Designing a nanobody against a plant ACT-like domain

The surface this binder covers takes in one face of a helix, the edge of a strand and the neighbouring loops, with hydrophobic side chains set among acidic ones. It belongs to a plant bHLH transcription factor ACT-like domain-containing protein. All structures and changes in binding here come from computation, and none has been measured.

Target sequence: MQVSVSSVELEKKRGFRINVSMEKSQPELLTSVLEAFEELGLDVLDADVSCADDTAFRLEALGSSQSEAAERSVDEQMVRHAVLQAIKKCMDGSSI

Starting nanobody: QVQLVESVGGLVQPGDSLRLSCAASGPTFGILVVAWFRQVPGKEREFVSHIKYNGRTNYADSVEGRFTISRDSAKRTVYLQMNTLAPEDTAAYYCAASSALRPANTEPEDYASWGQGTLVTVSS

Backbone model:
């Protein structure tokens, strides 16, 4: 499992690019990751999903802050943490 | 690799309703958006509606208020409820799916997987 986050500037708004690589896909994993991103106050502008084989996947997603409050309060570490938490919940809490 | 199968369309009268379904099979894991397009012979495919991974929907102006897109994730099926049909809604309807999200997702080129299409005829 690899998760990377970088800051970008999008039309004078602060944004973030995430890259997630998993060796095995899980039900609802992609949705959960993208929703965690949105819960921080970011809008998903672009996303691409590719599968290297039947089970491995790669997600690249780009999002921007929805408001100045989100722009001021959200940084790369917070985004990385939210994404990692979403992944861990899917891997641990498949019963929920 | 993703396969999309539309329900059988039909012949209806003006003012009638019809619901289309689009069932997805195969490796559906990475689908982020499912859309409906329609095409009248001799014209380009026209965007009708889409539904994204987060449930957000979009509609072409010509159908907004009359058509509703919805999803049943457990059945891996997307529906198009078409109400108050008019002769100008006569077309072949296609469902399409993409593993890429773009700002609009309203162009045919945004979609990699397509159903075979189903004919809807609204009599004049």
């Amino acid at each position: 499992m690899q998760v990377s986050v970088s800051s970008v500037e999008l039309e004078k708004k602060r944004g973030f690019r995430i890259n997630v690589s998993m060796e095995k896909s899980q039900p609802e994993l992609l949705t959960s990751v993208l929703e965690a991103f949105e819960e921080l106050g970011l809008d998903v502008l672009d996303a691409d999903v590719s599968c290297a084989d039947d089970t491995a996947f790669r997600l690249e997603a780009l999002g921007s802050s929805q408001s100045e409050a989100a722009e001021r309060s959200v940084d790369e570490q917070m985004v990385r943490h939210a994404v990692l938490q979403a992944i861990k919940k899917c891997m641990d809490g498949s019963s929920i | 690799q993703v396969q999309l199968v539309e329900s059988v369309g039909g012949l209806v009268q003006p003012g009638d309703s019809l619901r289309l379904s689009c069932a997805a099979s195969g490796p559906t894991f990475g689908i982020l958006v499912v859309a409906w397009f329609r095409q009248v012979p001799g014209k380009e495919r026209e965007f009708v509606s889409h539904i994204k991974y987060n449930g957000r929907t979009n509609y072409a102006d010509s159908v907004e208020g009359r058509f509703t897109i919805s999803r049943d994730s457990a059945k891996r099926t997307v529906y198009l409820q078409m109400n108050t049909l008019a002769p100008e809604d006569t077309a072949a309807y296609y469902c399409a799916a993409s593993s890429a999200l773009r700002p609009a997702n309203t162009e045919p080129e945004d979609y990699a997987s397509w159903g075979q299409g189903t004919l809807v005829t609204v009599s004049s």

Residues are numbered sequentially along each chain, with no antibody scheme. Mutations are always in the binder, and each mutant is built on and compared with the current lead, initially the starting nanobody.

Q: Is F29N/S99V/L101R predicted to be beneficial, detrimental or neutral?

A: Strongly detrimental. In the lead, CDR1's F29 rests against target S25 and F57, while CDR3's S99 and L101 form backbone hydrogen bonds with target V49 and A47, like one strand pairing with another. The mutant has no reliable pose. Trading two hydrophobic side chains for polar ones may matter, but no single mutation can be blamed.

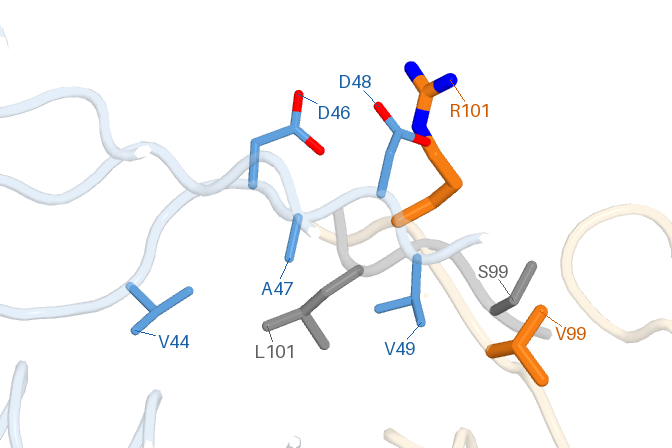
L101R and S99V near target V44, A47 and V49, with old side chains gray, new ones orange and target residues blue. Throughout, dashed lines are the polar contacts of just the one model drawn; the discussion ignores those that don't recur across predictions.

Q: In which direction does F29Y/L101E/R102L push predicted binding?

A: Far downward, with no dependable placement on the target. Binder R102 normally forms a salt bridge with target D48 and a hydrogen bond to the A47 backbone. Leucine's side chain can make neither, and glutamate at 101 would bring negative charge to an acidic strand. Both are plausible costs, while the effect of F29Y is unknown.

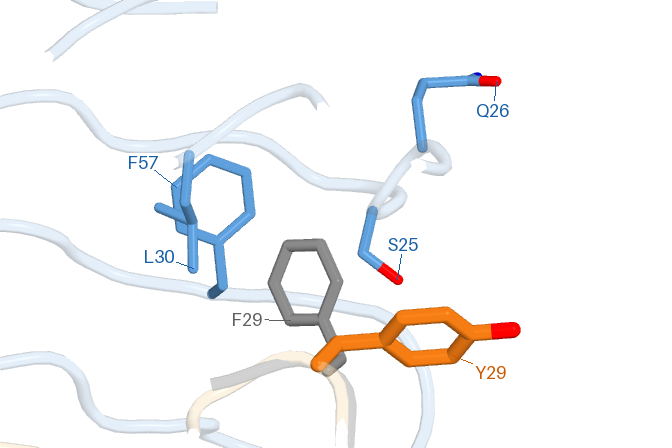
F29Y, overlaid on the earlier pose, near target S25, L30 and F57.

Q: Would N54D/L101V/P103A be expected to bind more weakly or more strongly than the current lead?

A: Much more weakly, most likely, and its pose is uncertain. CDR2's N54 donates a hydrogen bond to target E38, which aspartate would tend to repel. Valine also shortens the side chain at 101, and binder P103, though it only grazes target L45 and D46, may help shape CDR3.

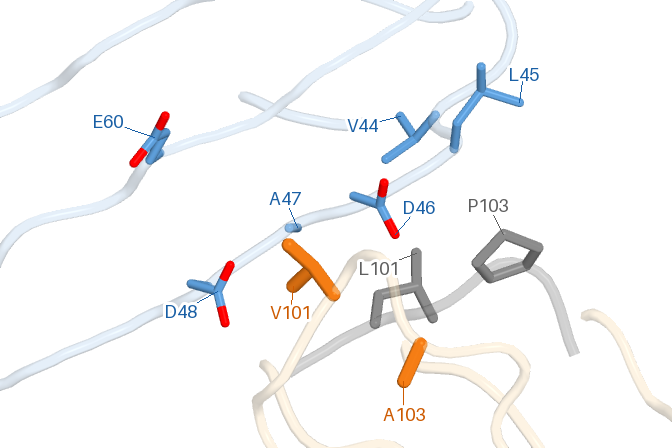
L101V and P103A, overlaid on the earlier pose, near target L45, D46 and A47.

Q: With Y53R/L101R/P103E, is the modelled complex more or less stable?

A: Far less stable, and no convincing pose emerges. CDR2's Y53 lies against T31, L34 and E38 of the target helix and hydrogen-bonds to E38. Arginine could in principle pair with E38, but may replace the ring's packing poorly. The two CDR3 mutations could equally be responsible.

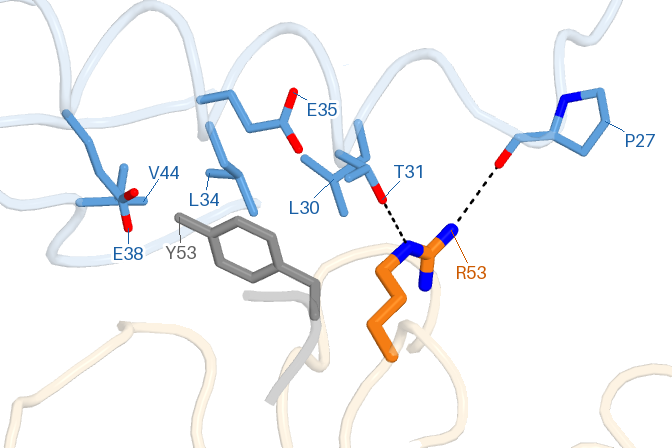
Y53R near target T31, L34 and E38.

Q: What does S99Y/A100K/A112D do to the predicted strength of the complex?

A: It strengthens it, and this mutant becomes the current lead. Binder Y99 keeps the backbone pairing with target V49 and now packs against that valine, in place of serine's extra hydrogen bond. Covering a hydrophobic side chain is a plausible gain, though it is not tested alone. Binder K100 only brushes target A47 and D48, and D112 makes no lasting contact.

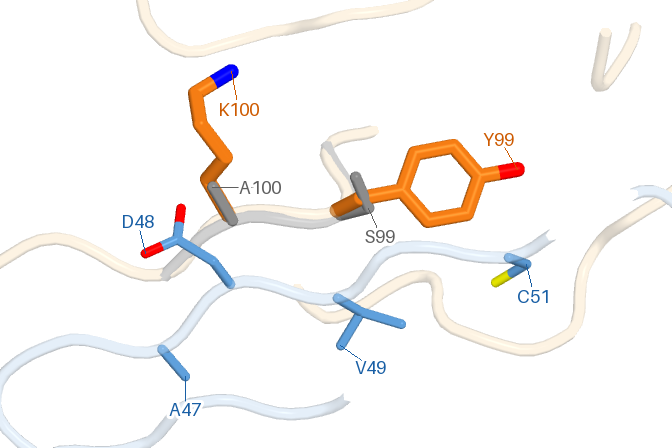
S99Y and A100K near target A47, D48, V49 and C51.

Q: Which label fits the prediction for R102Q: beneficial, detrimental or neutral?

A: Detrimental. Glutamine loses both the salt bridge to target D48 and the hydrogen bond to the A47 backbone, and merely skims L45 and D46. Binder K100 moves against D48, apparently without making up the loss. Polarity alone seems insufficient at 102.

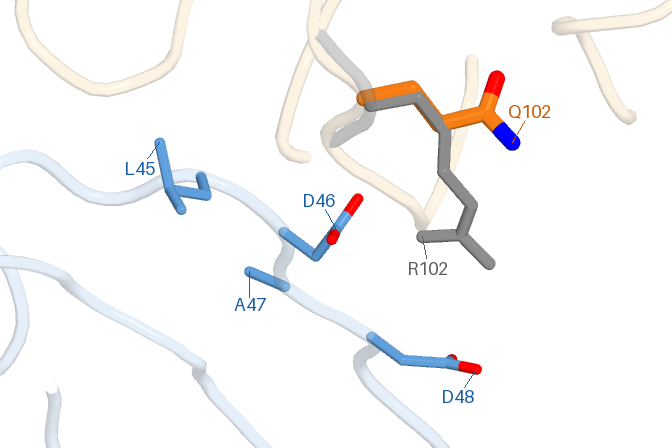
R102Q near target L45, D46, A47 and D48.

Q: Which way does R102Y move the computed binding?

A: Downward. The same two arginine interactions vanish, and binder K100 again settles on target D48. The tyrosine ring hardly meets L45 and D46, so its bulk appears to buy little here.

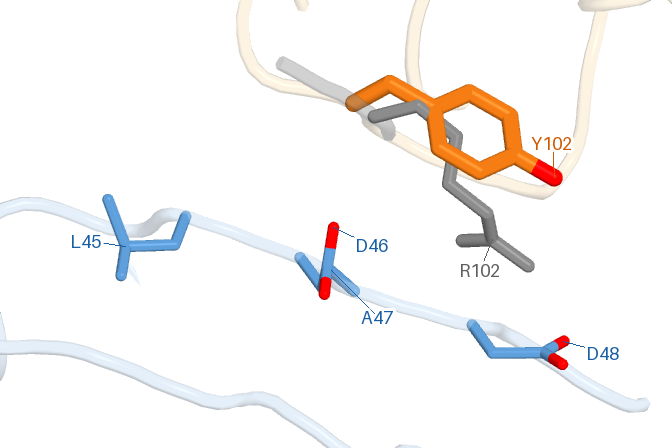
R102Y near target L45, D46, A47 and D48.

Q: Is G30S predicted to bind more weakly or more strongly than the current lead?

A: Probably neither; the two are roughly equal. CDR1's G30 sits at the fringe of target L30 and V49, and serine adds only a faint touch on C51. A small side chain seems tolerated, but the lead keeps glycine.

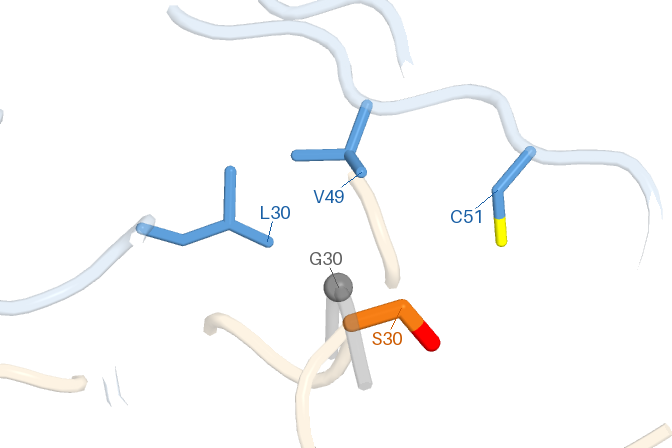
G30S near target L30, V49 and C51.

Q: If F29R goes into the binder, is the predicted complex more or less stable?

A: More stable, and F29R joins the lead. Phenylalanine packs against target S25, L30 and F57. Arginine instead hydrogen-bonds to the S25 backbone, lies along target Q26, P27 and D54, and forms a salt bridge with D54, which the binder's backbone also hydrogen-bonds. This lone mutation suggests that these loops suit a long, positive hydrogen-bond donor better than a nonpolar ring.

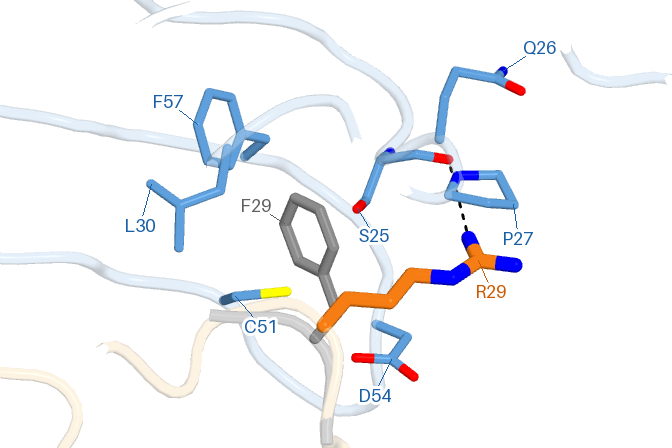
F29R near target S25, Q26, P27, D54 and F57.

Q: What does K52R do to the strength of the modelled complex?

A: Nothing notable. CDR2's K52 has no persistent contact, whereas arginine reaches the backbone of target V44 with a hydrogen bond. That bond may only repay the cost of shedding water and fixing a flexible side chain. Lysine stays.

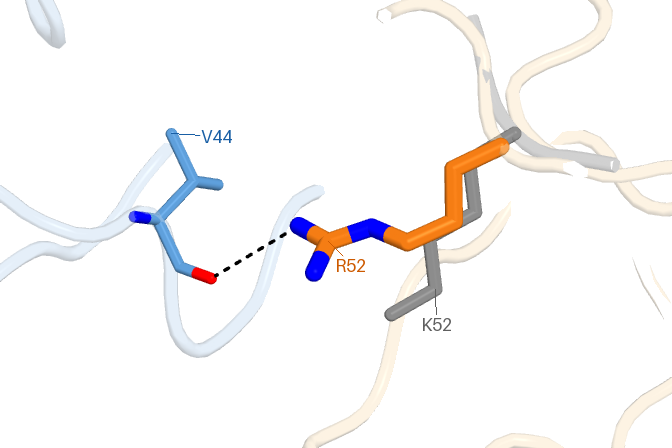
K52R near target V44.

Q: Is R102L expected to be beneficial, detrimental or neutral?

A: Strongly detrimental. Like glutamine and tyrosine, leucine gives up the bonds to target A47 and D48 and scarcely reaches L45 and D46, while binder K100 leans on D48. All three results point to the value of arginine's charged tip, though the contacts do not explain why this drop is larger.

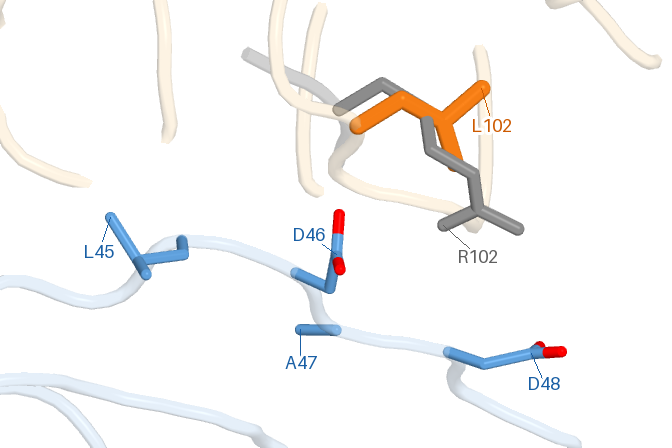
R102L near target L45, D46, A47 and D48.

Q: In which direction does G26A/L32F/Y53F push predicted binding?

A: Steeply downward, leaving no trustworthy pose. In the lead, CDR1's L32 fits against target L30, A47 and V49, where phenylalanine may be too bulky. Y53F removes the hydroxyl that can bond to target E38, and binder G26 only grazes target D54. Their separate costs are unknown.

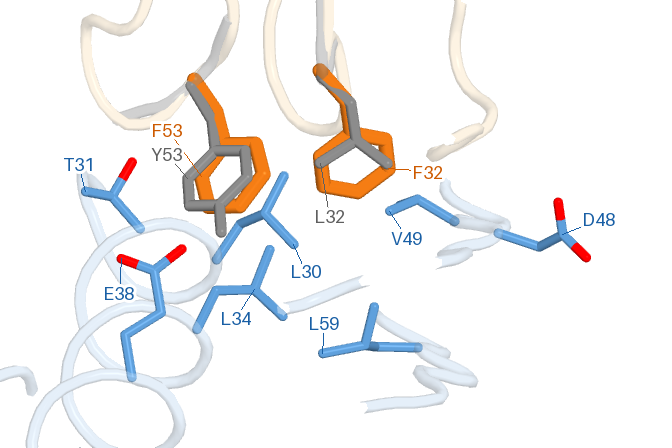
L32F and Y53F, overlaid on the earlier pose, near target L30, L34, E38 and V49.

Q: Would G26K/Y99M/L101F be expected to bind more weakly or more strongly than the current lead?

A: Much more weakly, most likely. Binder K26 finds no steady partner, yet M99 keeps the pairing and packing with target V49. Binder F101 retains leucine's contacts with target V44 and A47 and adds L45 and D46. The contacts do not account for the drop, and touching more residues need not mean a better fit.

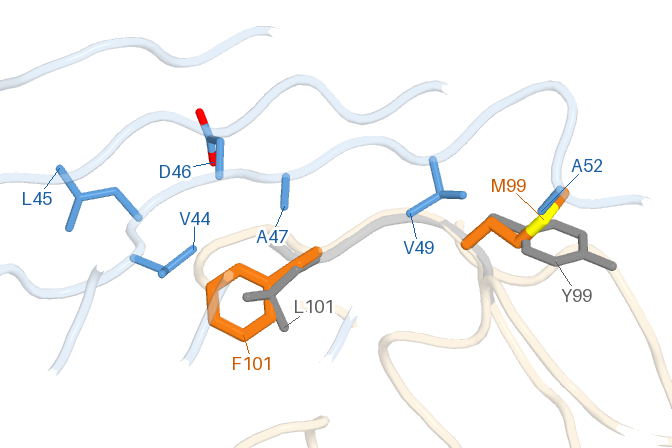
L101F and Y99M near target V44, L45, D46, A47 and V49.

Q: With P27D/Y99R/L101F, is the computed complex more or less stable?

A: Far less stable. Binder P27 rests on target D53, and aspartate loses that contact, perhaps through charge repulsion. Binder R29 also loses its packing on target P27. Binder R99 holds on to target V49, F101 spreads along the strand as before, and R102 gains a salt bridge with target D46. L101F is common to this mutant and the previous one, which makes it suspect without isolating it.

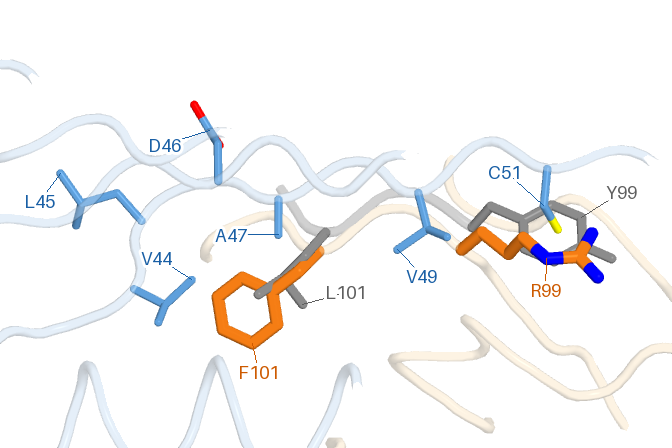
L101F and Y99R near target V44, D46, A47 and V49.

Q: What does L101I/R102K/P103T do to the predicted strength of the complex?

A: It weakens it greatly. Binder I101 keeps its backbone bond to target A47 but packs on D46 in place of V44. Lysine at 102, despite its charge, makes neither of arginine's bonds, and T103 stays peripheral. Binder Y99 also loses its packing on target V49. New contacts from binder N54 to target E38 and from K100 to D48 apparently cannot compensate.

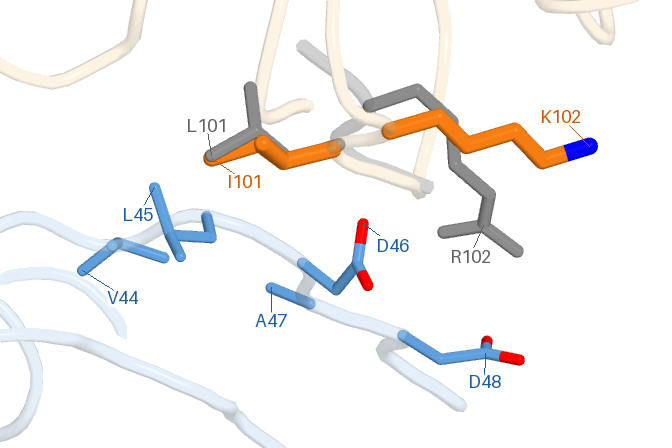
L101I and R102K near target V44, D46, A47 and D48.

Q: Which label fits the prediction for G30N: beneficial, detrimental or neutral?

A: Detrimental. Asparagine presses against target L30 and V49, which glycine hardly reaches. Since serine is tolerated, the likely problem is a larger polar group confined against hydrophobic side chains.

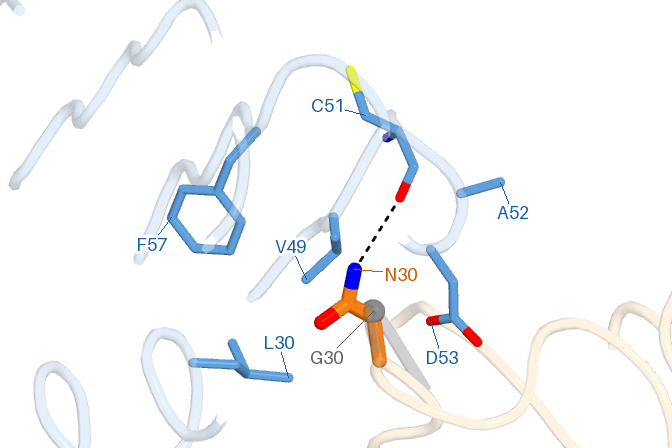
G30N near target L30, V49 and C51.

Q: Which way does P27E/Y53K/Y99I move the computed binding?

A: Far downward, and the binder cannot be placed with confidence. The mutant replaces the proline on target D53, the tyrosine on L34 and E38, and the tyrosine on V49. Glutamate beside an aspartate and the loss of two rings could each contribute.

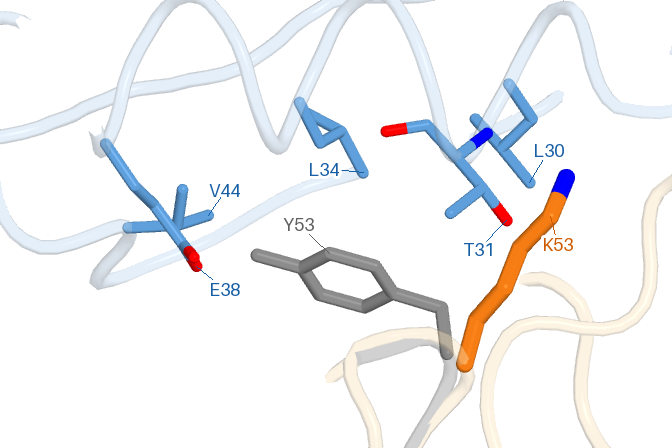
Y53K, overlaid on the earlier pose, near target T31, L34 and E38.

Q: Is V34M/S98T/K100R predicted to bind more weakly or more strongly than the current lead?

A: More strongly, most likely, and all three mutations are kept. Binder positions 34 in CDR1 and 98 in CDR3 make no steady target contact before or after, and R100, like lysine, only brushes target A47 and D48. The contacts leave the gain unexplained, though better internal support for the loops is possible.

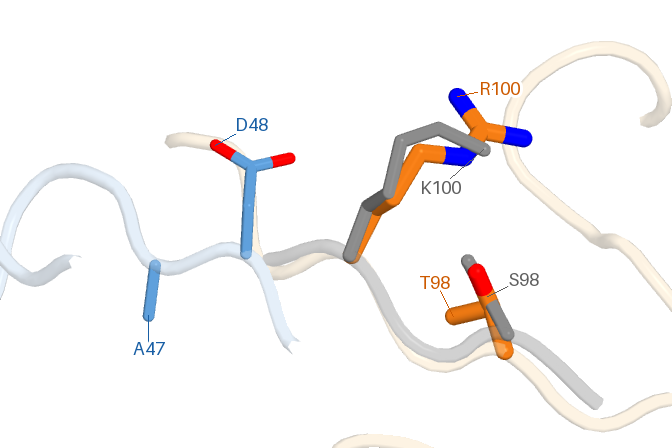
K100R and S98T near target A47 and D48.

That mutant is the best design overall. It carries F29R/V34M/S98T/S99Y/A100R/A112D relative to the start, has a confidently modelled interface, and is predicted to bind far better.

Final nanobody: QVQLVESVGGLVQPGDSLRLSCAASGPTRGILVMAWFRQVPGKEREFVSHIKYNGRTNYADSVEGRFTISRDSAKRTVYLQMNTLAPEDTAAYYCAATYRLRPANTEPEDYDSWGQGTLVTVSS

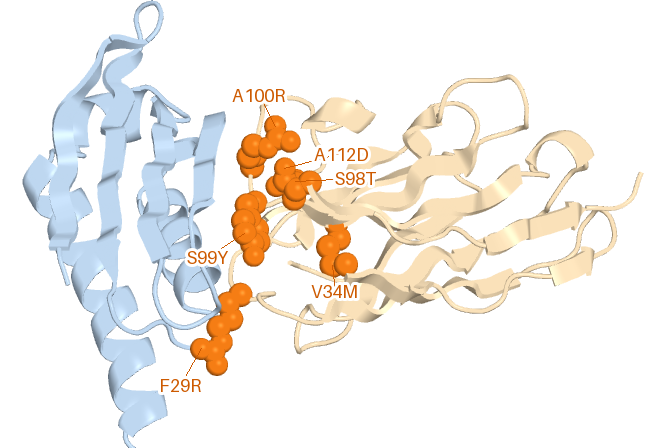
The whole final complex, with the target pale blue, the binder pale orange and side chains that differ from the start as orange spheres.

The predictions favor a binder whose CDR3 pairs backbone to backbone with target A47 and V49, with tyrosine at 99 covering V49 and C51, leucine at 101 on V44 and A47, and arginine at 102 bridging to D48. In CDR1 they favor arginine at 29 for the loops around target S25 and D54, proline at 27 on target D53, leucine at 32 on A47 and V49, and glycine or serine at 30. On the helix, binder Y53 supplies a ring for target T31 and L34 and joins N54 in hydrogen-bonding to E38, while framework K75 pairs with target E28.

Single mutations support the choices at 29, 30 and 102 most directly, and argue against an uncharged residue at 102 or asparagine at 30. Combined mutants add weaker warnings against replacing binder L101 or Y53 and against placing acidic side chains beside the target's own. An added contact alone does not ensure better predicted binding.